# Mutating a minibinder against DenA endonuclease II

The target was the viral enzyme DenA endonuclease II: MSDLTKFGFKKMCDLSLDKEGKIDRSFVKPKQMTFVLYAFVVNGVVHYIGKTNDLWKRFDTYRNSKNWKNAFVSNQIKTDLLEKTIAKTGVELYVKECPTFFIGSNSKAITVTSMHLEEPKVIKHFNPEWNKHYAKYQRAVPKSY

The starting minibinder was: MEKLVTKEQVEKAIERVEKTNPLSEEKRKEVREVFEKMIGHPVDDAELYLEDNPDILAYEVAEQLMKILN

In silico complex, binder last:
């Protein structure tokens, strides 16, 4: 766990399911945590590294993607594994806010964030089991319906 | 209500990538296949999908894709 701290991650919560069995997202509000890396930790081991422009919106996706008729199969598999792991073993959520700047004039301000550079480096460092697992499904993805 | 990726968004994203980032024929083909797979999917689902495909979404390509989707 000290390695996540060296990358600037902080524990945000223990993930849980609500009474409907869906991933609870009440730990965060819309636009509260933006341009972040997030990590799923299971029994002290980093299992997954991801990124998002809005943490609430990302967990809304995790919560709802299984109900979308046209969701990617890989995302459905990811959500199912996360739900099952929360219920059986527990999952800690760590989050790192990436340096982000809004540069330029008010009418043409652009966003500069390190998020897209940091994510692959963190993934390479931890080589997380779930990132490797999901990459296999991405290369052989069936057409969505 | 989820917002869906459209053909117009995909065509614009492909145009941006090919215009500004010369890619090998093999990588160009991979990028096009990923973009075309996203048509008709919820935008938020496509963002999560792109996160899990690091071999296709090298930093430079991922930045172009994320600009189109966000």
């Amino acid at each position: 766990m000290s390695d996540l701290t060296k990358f600037g991650f902080k524990k945000m919560c223990d993930l849980s399911l609500d009474k409907e069995g869906k991933i609870d997202r009440s730990f965060v509000k819309p636009k509260q945590m933006t341009f972040v890396l997030y990590a799923f930790v299971v029994n002290g081991v980093v299992h997954y590294i991801g990124k998002t422009n809005d943490l609430w919106k990302r967990f809304d996706t995790y919560r709802n993607s299984k109900n979308w008729k046209n969701a990617f199969v890989s995302n459905q598999i990811k959500t199912d594994l996360l739900e099952k792991t929360i219920a059986k073993t527990g999952v800690e959520l760590y989050v790192k806010e990436c340096p982000t700047f809004f540069i330029g004039s008010n009418s043409k301000a652009i966003t500069v964030t390190s998020m897209h550079l940091e994510e692959p480096k963190v993934i390479k460092h931890f080589n997380p089991e779930w990132n490797k697992h999901y990459a296999k499904y991405q290369r052989a993805v069936p057409k969505s319906y | 209500m989820e917002k869906l990726v459209t053909k117009e968004q995909v065509e614009k994203a492909i145009e941006r990538v090919e215009k500004t980032n010369p890619l090998s024929e093999e990588k160009r083909k991979e990028v096009r296949e990923v973009f075309e797979k996203m048509i008709g999917h919820p935008v938020d689902d496509a963002e999560l999908y792109l996160e899990d495909n690091p071999d296709i979404l090298a930093y430079e390509v991922a930045e172009q894709l994320m600009k189109i989707l966000n």

All structures and effects on binding described here came from computation, not from experimental measurement.

## Design 1: Ala58→Pro

The binder's Ala58 sat in a loop and made no consistent contact with the target. In this binder, Ala58→Pro boosted predicted binding.

Proline made no steady contact either, but it may have helped by stiffening the loop. Elsewhere, the binder's Met38 and Asp44 gained packing against the target's Phe72 and Thr61, respectively, while Asp45 and Glu51 lost some contacts. This became the parent sequence, the best so far and the basis for further mutations.

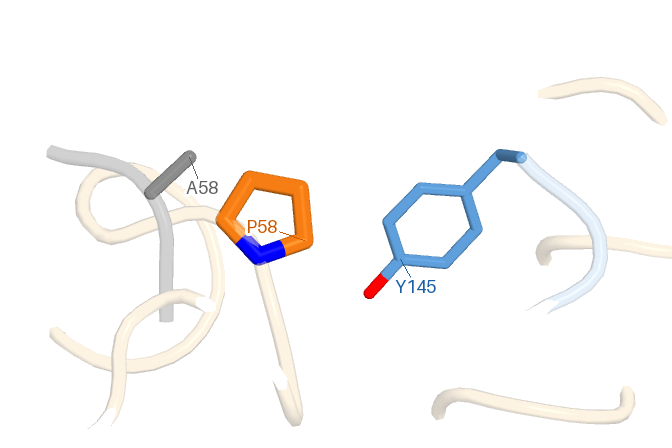
Ala58→Pro near Tyr145, with the old side chain in gray, the new one in orange and target residues in blue. Here and below, any dashes link polar atoms that lie close in one sampled model; the text goes by what most predictions agree on, which may be fewer bonds.

## Design 2: Leu48→Ser and Glu51→Ser

Both positions lay in the binder's third helix. Leu48 packed against the target's Arg58, Thr61, Tyr62 and Asn75, and Glu51 formed a salt bridge with that same arginine. After these mutations, predicted affinity fell far below that of the parent sequence.

No reliable binding arrangement emerged. Removing bulk and charge together may have cost too much, but neither mutation could be blamed individually.

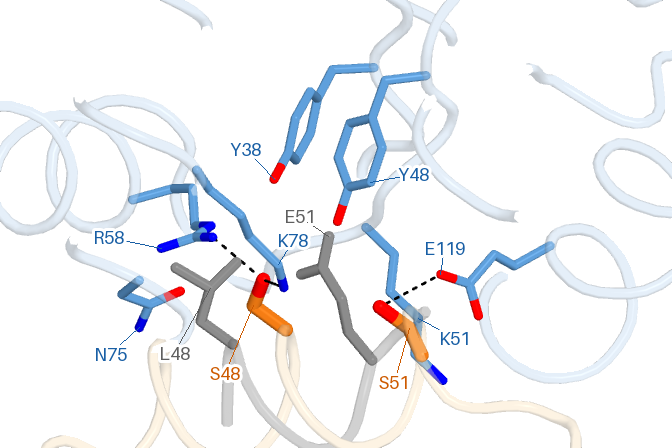
Leu48→Ser and Glu51→Ser among target residues including Tyr38, Lys51, Arg58 and Asn75.

## Design 3: Leu48→Asn and Glu63→Lys

Leu48 again started from its contacts around the target's Arg58 and Thr61, while Glu63, in the binder's fourth helix, had no stable partner. All told, this variant was predicted to bind much more weakly.

The binder could not be placed with confidence. Asparagine's amide might have fitted poorly, or the charge reversal might have been unfavorable.

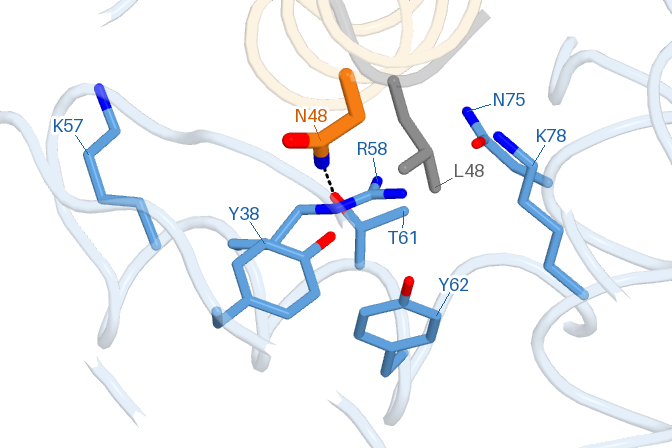
Leu48→Asn with the target's Arg58, Thr61, Tyr62 and Asn75.

## Design 4: Glu47→Pro and Tyr59→Arg

Glu47, in the third helix, only grazed the target's Arg58, and Tyr59, in the fourth, packed against the target's His116. The computed verdict was a large loss.

The complex was too uncertain to show new contacts. Proline lacks the backbone hydrogen that helices rely on, and arginine removed an aromatic ring, so either could have been responsible.

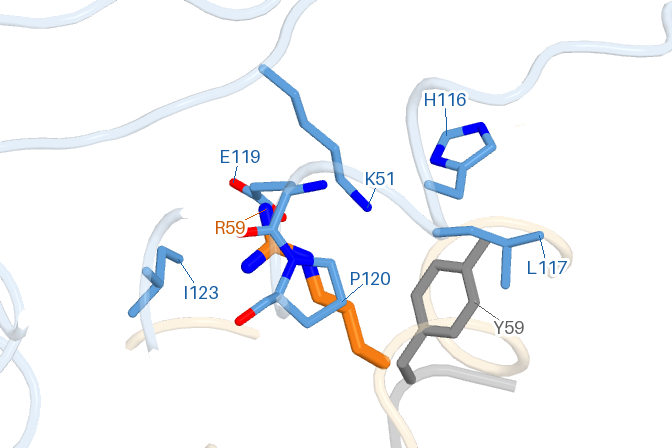
Tyr59→Arg, overlaid on the parent's pose, near the target's Lys51, His116 and Glu119.

## Design 5: Asp44→Ser and Asp52→Ala

In the third helix, Asp44 rested against the target's Thr61, while Asp52 hydrogen-bonded to the target's Tyr48 and formed a salt bridge with its Lys78. The two mutations sharply reduced predicted binding.

No dependable pose was found. Losing two negative charges beside a lysine- and arginine-rich surface was a plausible cause.

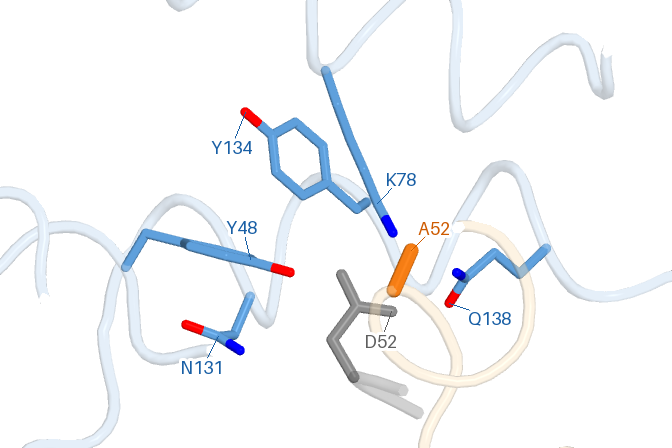
Asp52→Ala, overlaid on the parent's pose, near the target's Tyr48 and Lys78.

## Design 6: Asp44→Asn

This mutation changed Asp44 alone, keeping its size against the target's Thr61 but removing its charge. Afterward, the binder showed a loss in modelled affinity relative to the parent sequence.

Asn44 hydrogen-bonded to the target's Asp60 and, through its backbone, to Thr61. The binder also shifted: Glu51 reached the target's Thr52 and Asn53, and Asp52 lost its bond to the target's Tyr48. The cost may have come from this rearrangement rather than from asparagine's own contacts.

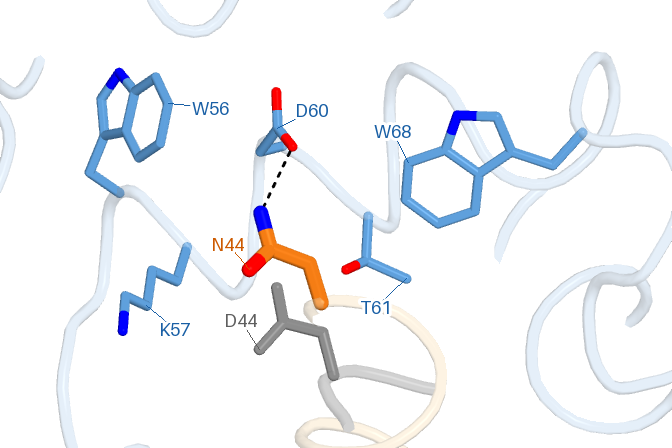
Asp44→Asn with the target's Lys57, Asp60, Thr61 and Trp68.

## Design 7: Glu30→Arg and Leu48→Val

Glu30, in the second helix, brushed the target's Ser144, and Leu48 still lay against the target's Arg58, Thr61, Tyr62 and Asn75. Overall, the variant was predicted to bind more strongly.

Arg30 found no steady partner, and Val48 kept all of leucine's partners except Tyr62. The binder's Glu51 traded its salt bridge for contacts with the target's Thr52 and Asn53, and Asp52 lost its bond to the target's Tyr48. A smaller residue at 48 may have let the helix settle differently, though the credit could not be divided. Both mutations were carried forward.

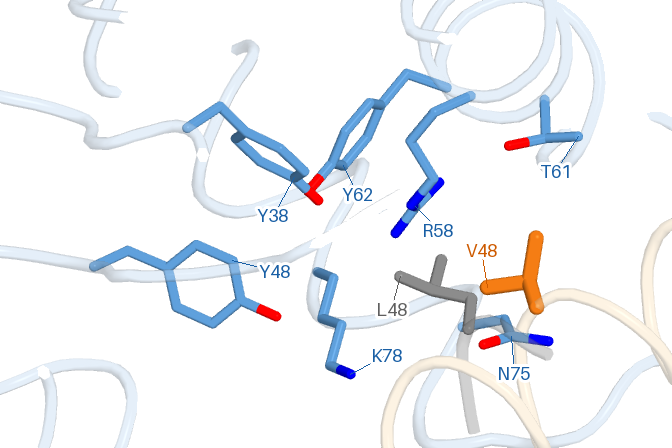
Leu48→Val with the target's Arg58, Thr61, Tyr62 and Asn75.

## Design 8: His41→Arg and Val48→Ser

His41, in a binder loop, packed against the target's Asn70 and Phe72 and hydrogen-bonded to the Asn70 backbone. Val48 touched the target's Arg58, Thr61 and Asn75. The predicted result was a large gain.

Arg41 preserved histidine's contacts. Ser48 let go of Asn75 but added a hydrogen bond to Thr61, and the binder's Asp44 gained contacts with the target's Lys57, Asp60 and Thr61 as a few others lapsed. A small hydroxyl plausibly suited this polar patch, although Arg41 may also have contributed. Serine had fared badly in design 2, but in a different background and without Glu51. This became the new parent sequence.

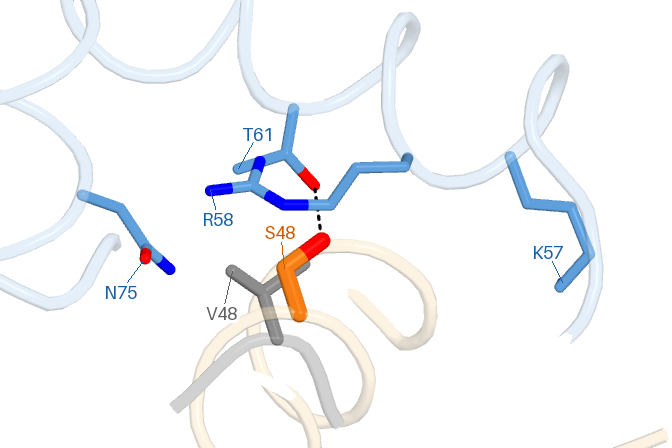
Val48→Ser with the target's Lys57, Arg58, Thr61 and Asn75.

## Design 9: Arg41→Leu

Arg41 lay against the target's Asn70 and Phe72, hydrogen-bonded to the backbone of the former. In this binder, Arg41→Leu greatly reduced predicted binding.

No convincing complex formed. Histidine and arginine can both donate a side-chain hydrogen bond and leucine cannot, which suggested that this position needed more than packing.

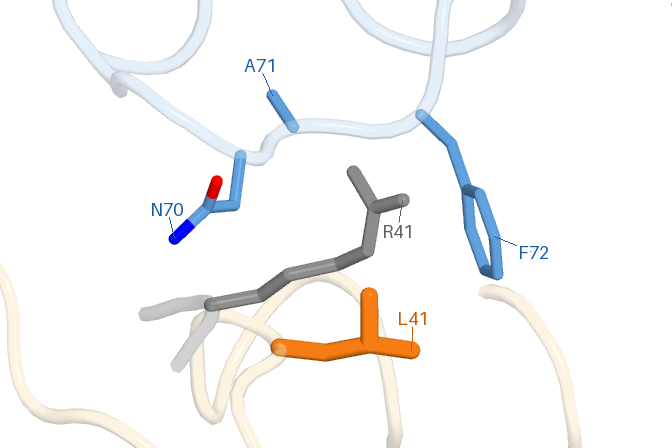
Arg41→Leu with the target's Asn70, Ala71 and Phe72.

## Design 10: Asn53→Lys

The binder's Asn53, in the loop after the third helix, hydrogen-bonded to the target's Gln138. After Asn53→Lys, expected affinity dropped below that of the parent sequence.

Lysine packed against Gln138 and bonded to its backbone instead, while the binder's Glu51 gained a backbone hydrogen bond to the target's Lys51. The contacts did not explain the loss, though immobilizing a long, flexible side chain can be costly.

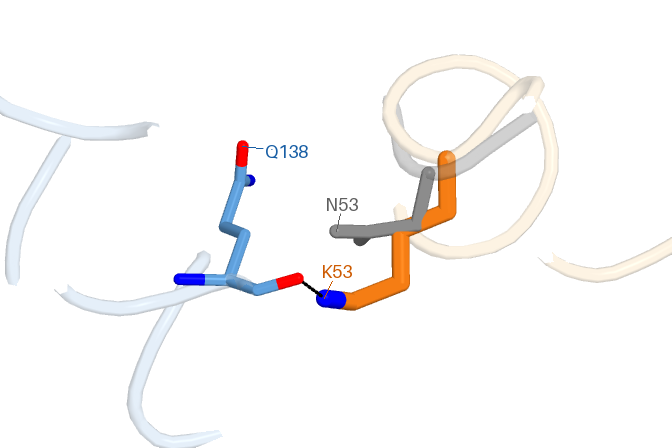
Asn53→Lys beside the target's Gln138.

## Design 11: Glu51→Tyr and Tyr59→Glu

Glu51 hydrogen-bonded to the target's Thr52 and the backbone of its Asn53, while Tyr59 leaned on the target's His116. Taken together, the mutations gave a variant predicted to bind far more weakly.

Tyr51 packed against the target's Lys51, Asn53, Met115 and His116 and hydrogen-bonded to Asn53. Glu59 stayed against His116 and formed a salt bridge with Lys51. However, the Thr52 bond disappeared, and the binder's Lys27, Val31 and Leu57 all lost the target's Tyr145. The new contacts apparently did not make up for those lost.

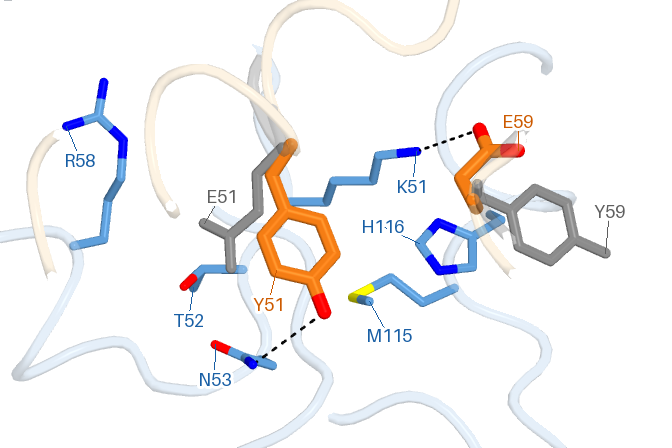
Glu51→Tyr and Tyr59→Glu with the target's Lys51, Thr52, Asn53 and His116.

## Design 12: Tyr49→Phe and Asp55→Pro

Tyr49, in the third helix, packed against the target's Phe72, and Asp55, in the following loop, had only marginal contact with the target's Lys143. The modelled outcome was a large loss.

Phe49 kept the Phe72 packing, and Pro55 had no lasting contact. The binder's Pro42 gained contact with the target's Asn70, but Lys27, Val31 and Pro58 lost the target's Tyr145. Proline may have reshaped the loop, though the missing tyrosine hydroxyl could also have mattered.

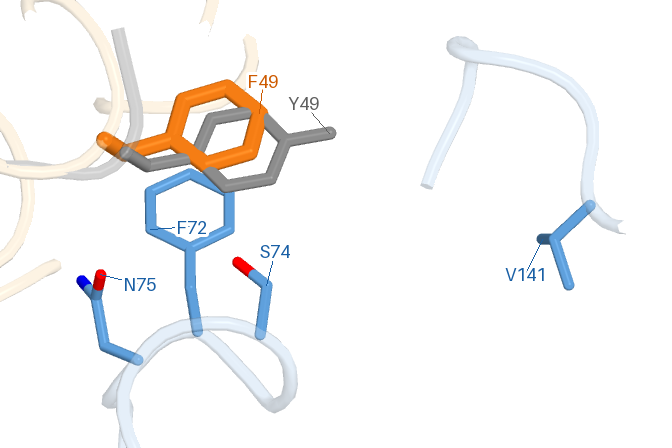
Tyr49→Phe with the target's Phe72, Ser74, Asn75 and Val141.

## Design 13: Tyr49→Asn

Here the binder's Tyr49 changed alone, giving up the ring that met the target's Phe72. The mutation severely reduced predicted binding.

The binder's position became uncertain. A short amide was probably a poor substitute for aromatic packing, although design 12 had shown that keeping a ring was no guarantee.

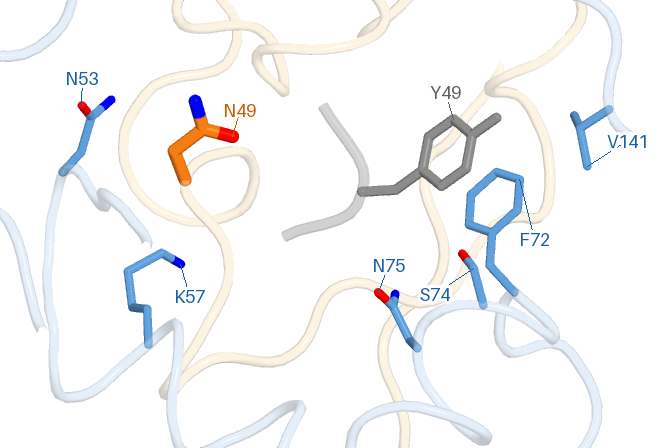
Tyr49→Asn, overlaid on the parent's pose, near the target's Phe72, Ser74 and Asn75.

## Design 14: Asp44→Asn

This mutation returned in a changed setting. Asp44 now formed a salt bridge with the target's Lys57 and a backbone hydrogen bond to Thr61, but sat close to the target's similarly charged Asp60. After the mutation, predicted affinity was about level with the parent sequence.

Asn44 kept the Lys57 packing and the Thr61 bond, and hydrogen-bonded to Asp60. Replacing a repulsion with a hydrogen bond probably offset the lost salt bridge. The contrast with design 6 suggested that context mattered, and aspartate stayed.

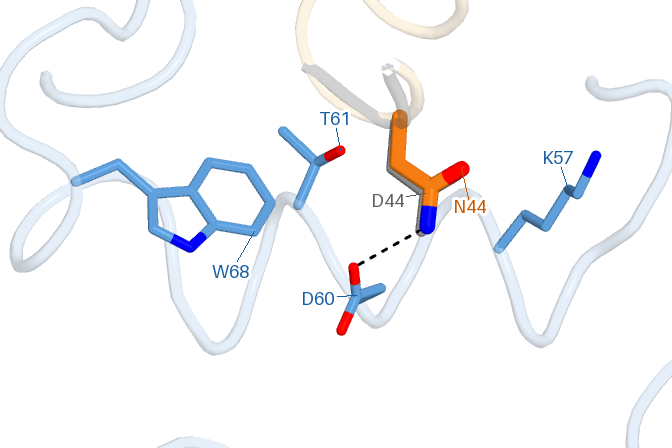
Asp44→Asn with the target's Lys57, Asp60 and Thr61.

## Design 15: Thr20→Ala and Lys27→Glu

Thr20, in the first helix, had no regular target contact, while Lys27, in the second, packed against the target's Tyr145. On balance, the variant was predicted to bind about as well as the parent sequence.

Neither new residue held a contact, and the binder's Leu57 also lost Tyr145. Part of this packing therefore seemed dispensable. Neither mutation was kept.

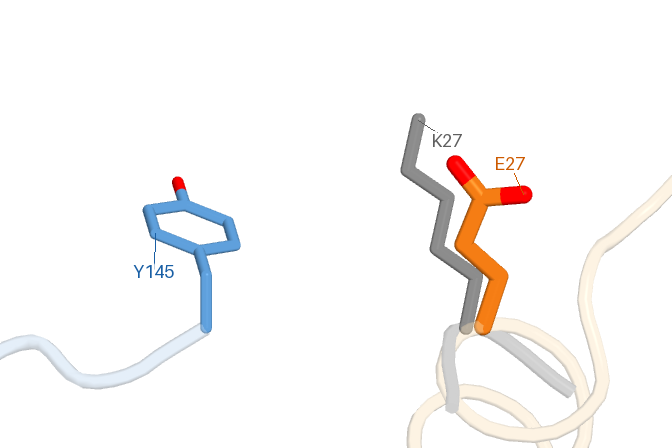
Lys27→Glu near the target's Tyr145.

## Design 16: Glu2→Asp and Met66→Gln

Glu2, near the binder's N-terminus, packed against the target's Trp68, and Met66, in the fourth helix, just reached the target's Asn53. The computed verdict was neutral.

Asp2 kept its packing and hydrogen-bonded to Trp68, while Gln66 bonded to Asn53. Those additions may have been cancelled by Asp2 approaching the target's negative Asp60 and by the binder's Asp45 losing its packing on the target's Asn75. The parent sequence was retained.

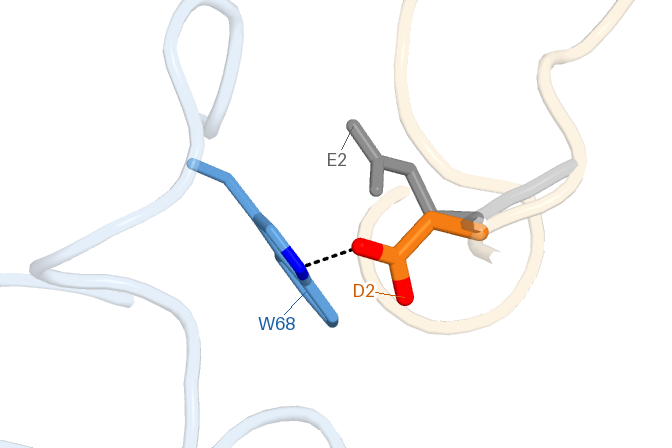
Glu2→Asp beside the target's Trp68.

## What this target wants from a binder

The best sequence was design 8, which carried Glu30→Arg, His41→Arg, Leu48→Ser and Ala58→Pro. It had a confidently modelled interface and was predicted to bind far better than the starting design.

Its sequence was: MEKLVTKEQVEKAIERVEKTNPLSEEKRKRVREVFEKMIGRPVDDAESYLEDNPDILPYEVAEQLMKILN

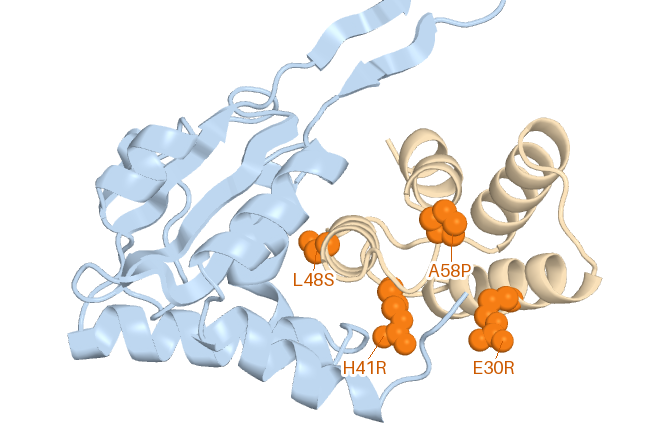
The final complex, with the target in pale blue, the binder in pale orange and side chains that differ from the start as orange spheres.

The binder's third helix and the preceding loop carried much of the interface. The clearest preferences, each from a single mutation, were for a hydrogen-bond donor such as arginine at 41 beside the target's Asn70, tyrosine at 49 against its Phe72, asparagine at 53 beside its Gln138, and proline at 58.

With less certainty, the predictions favored a small side chain at 48, with serine bonding to the target's Thr61, and acidic residues around it. In the final model, the binder's Asp44 and Glu47 paired with the target's Lys57, Asp52 with Arg58 and Lys78, Asp45 bonded to Asn75, and Glu51 to Thr52. Farther out, the binder's Tyr59 met the target's His116, and Lys27, Arg30, Val31, Leu57 and Pro58 gathered around its Tyr145.

The predictions argued against leucine at 41, asparagine at 49 and lysine at 53. Replacing Glu51, Asp52 or Tyr59, or putting proline at 47 or 55, also looked risky, though each was tried only alongside another mutation. Extra contacts alone did not ensure better predicted binding.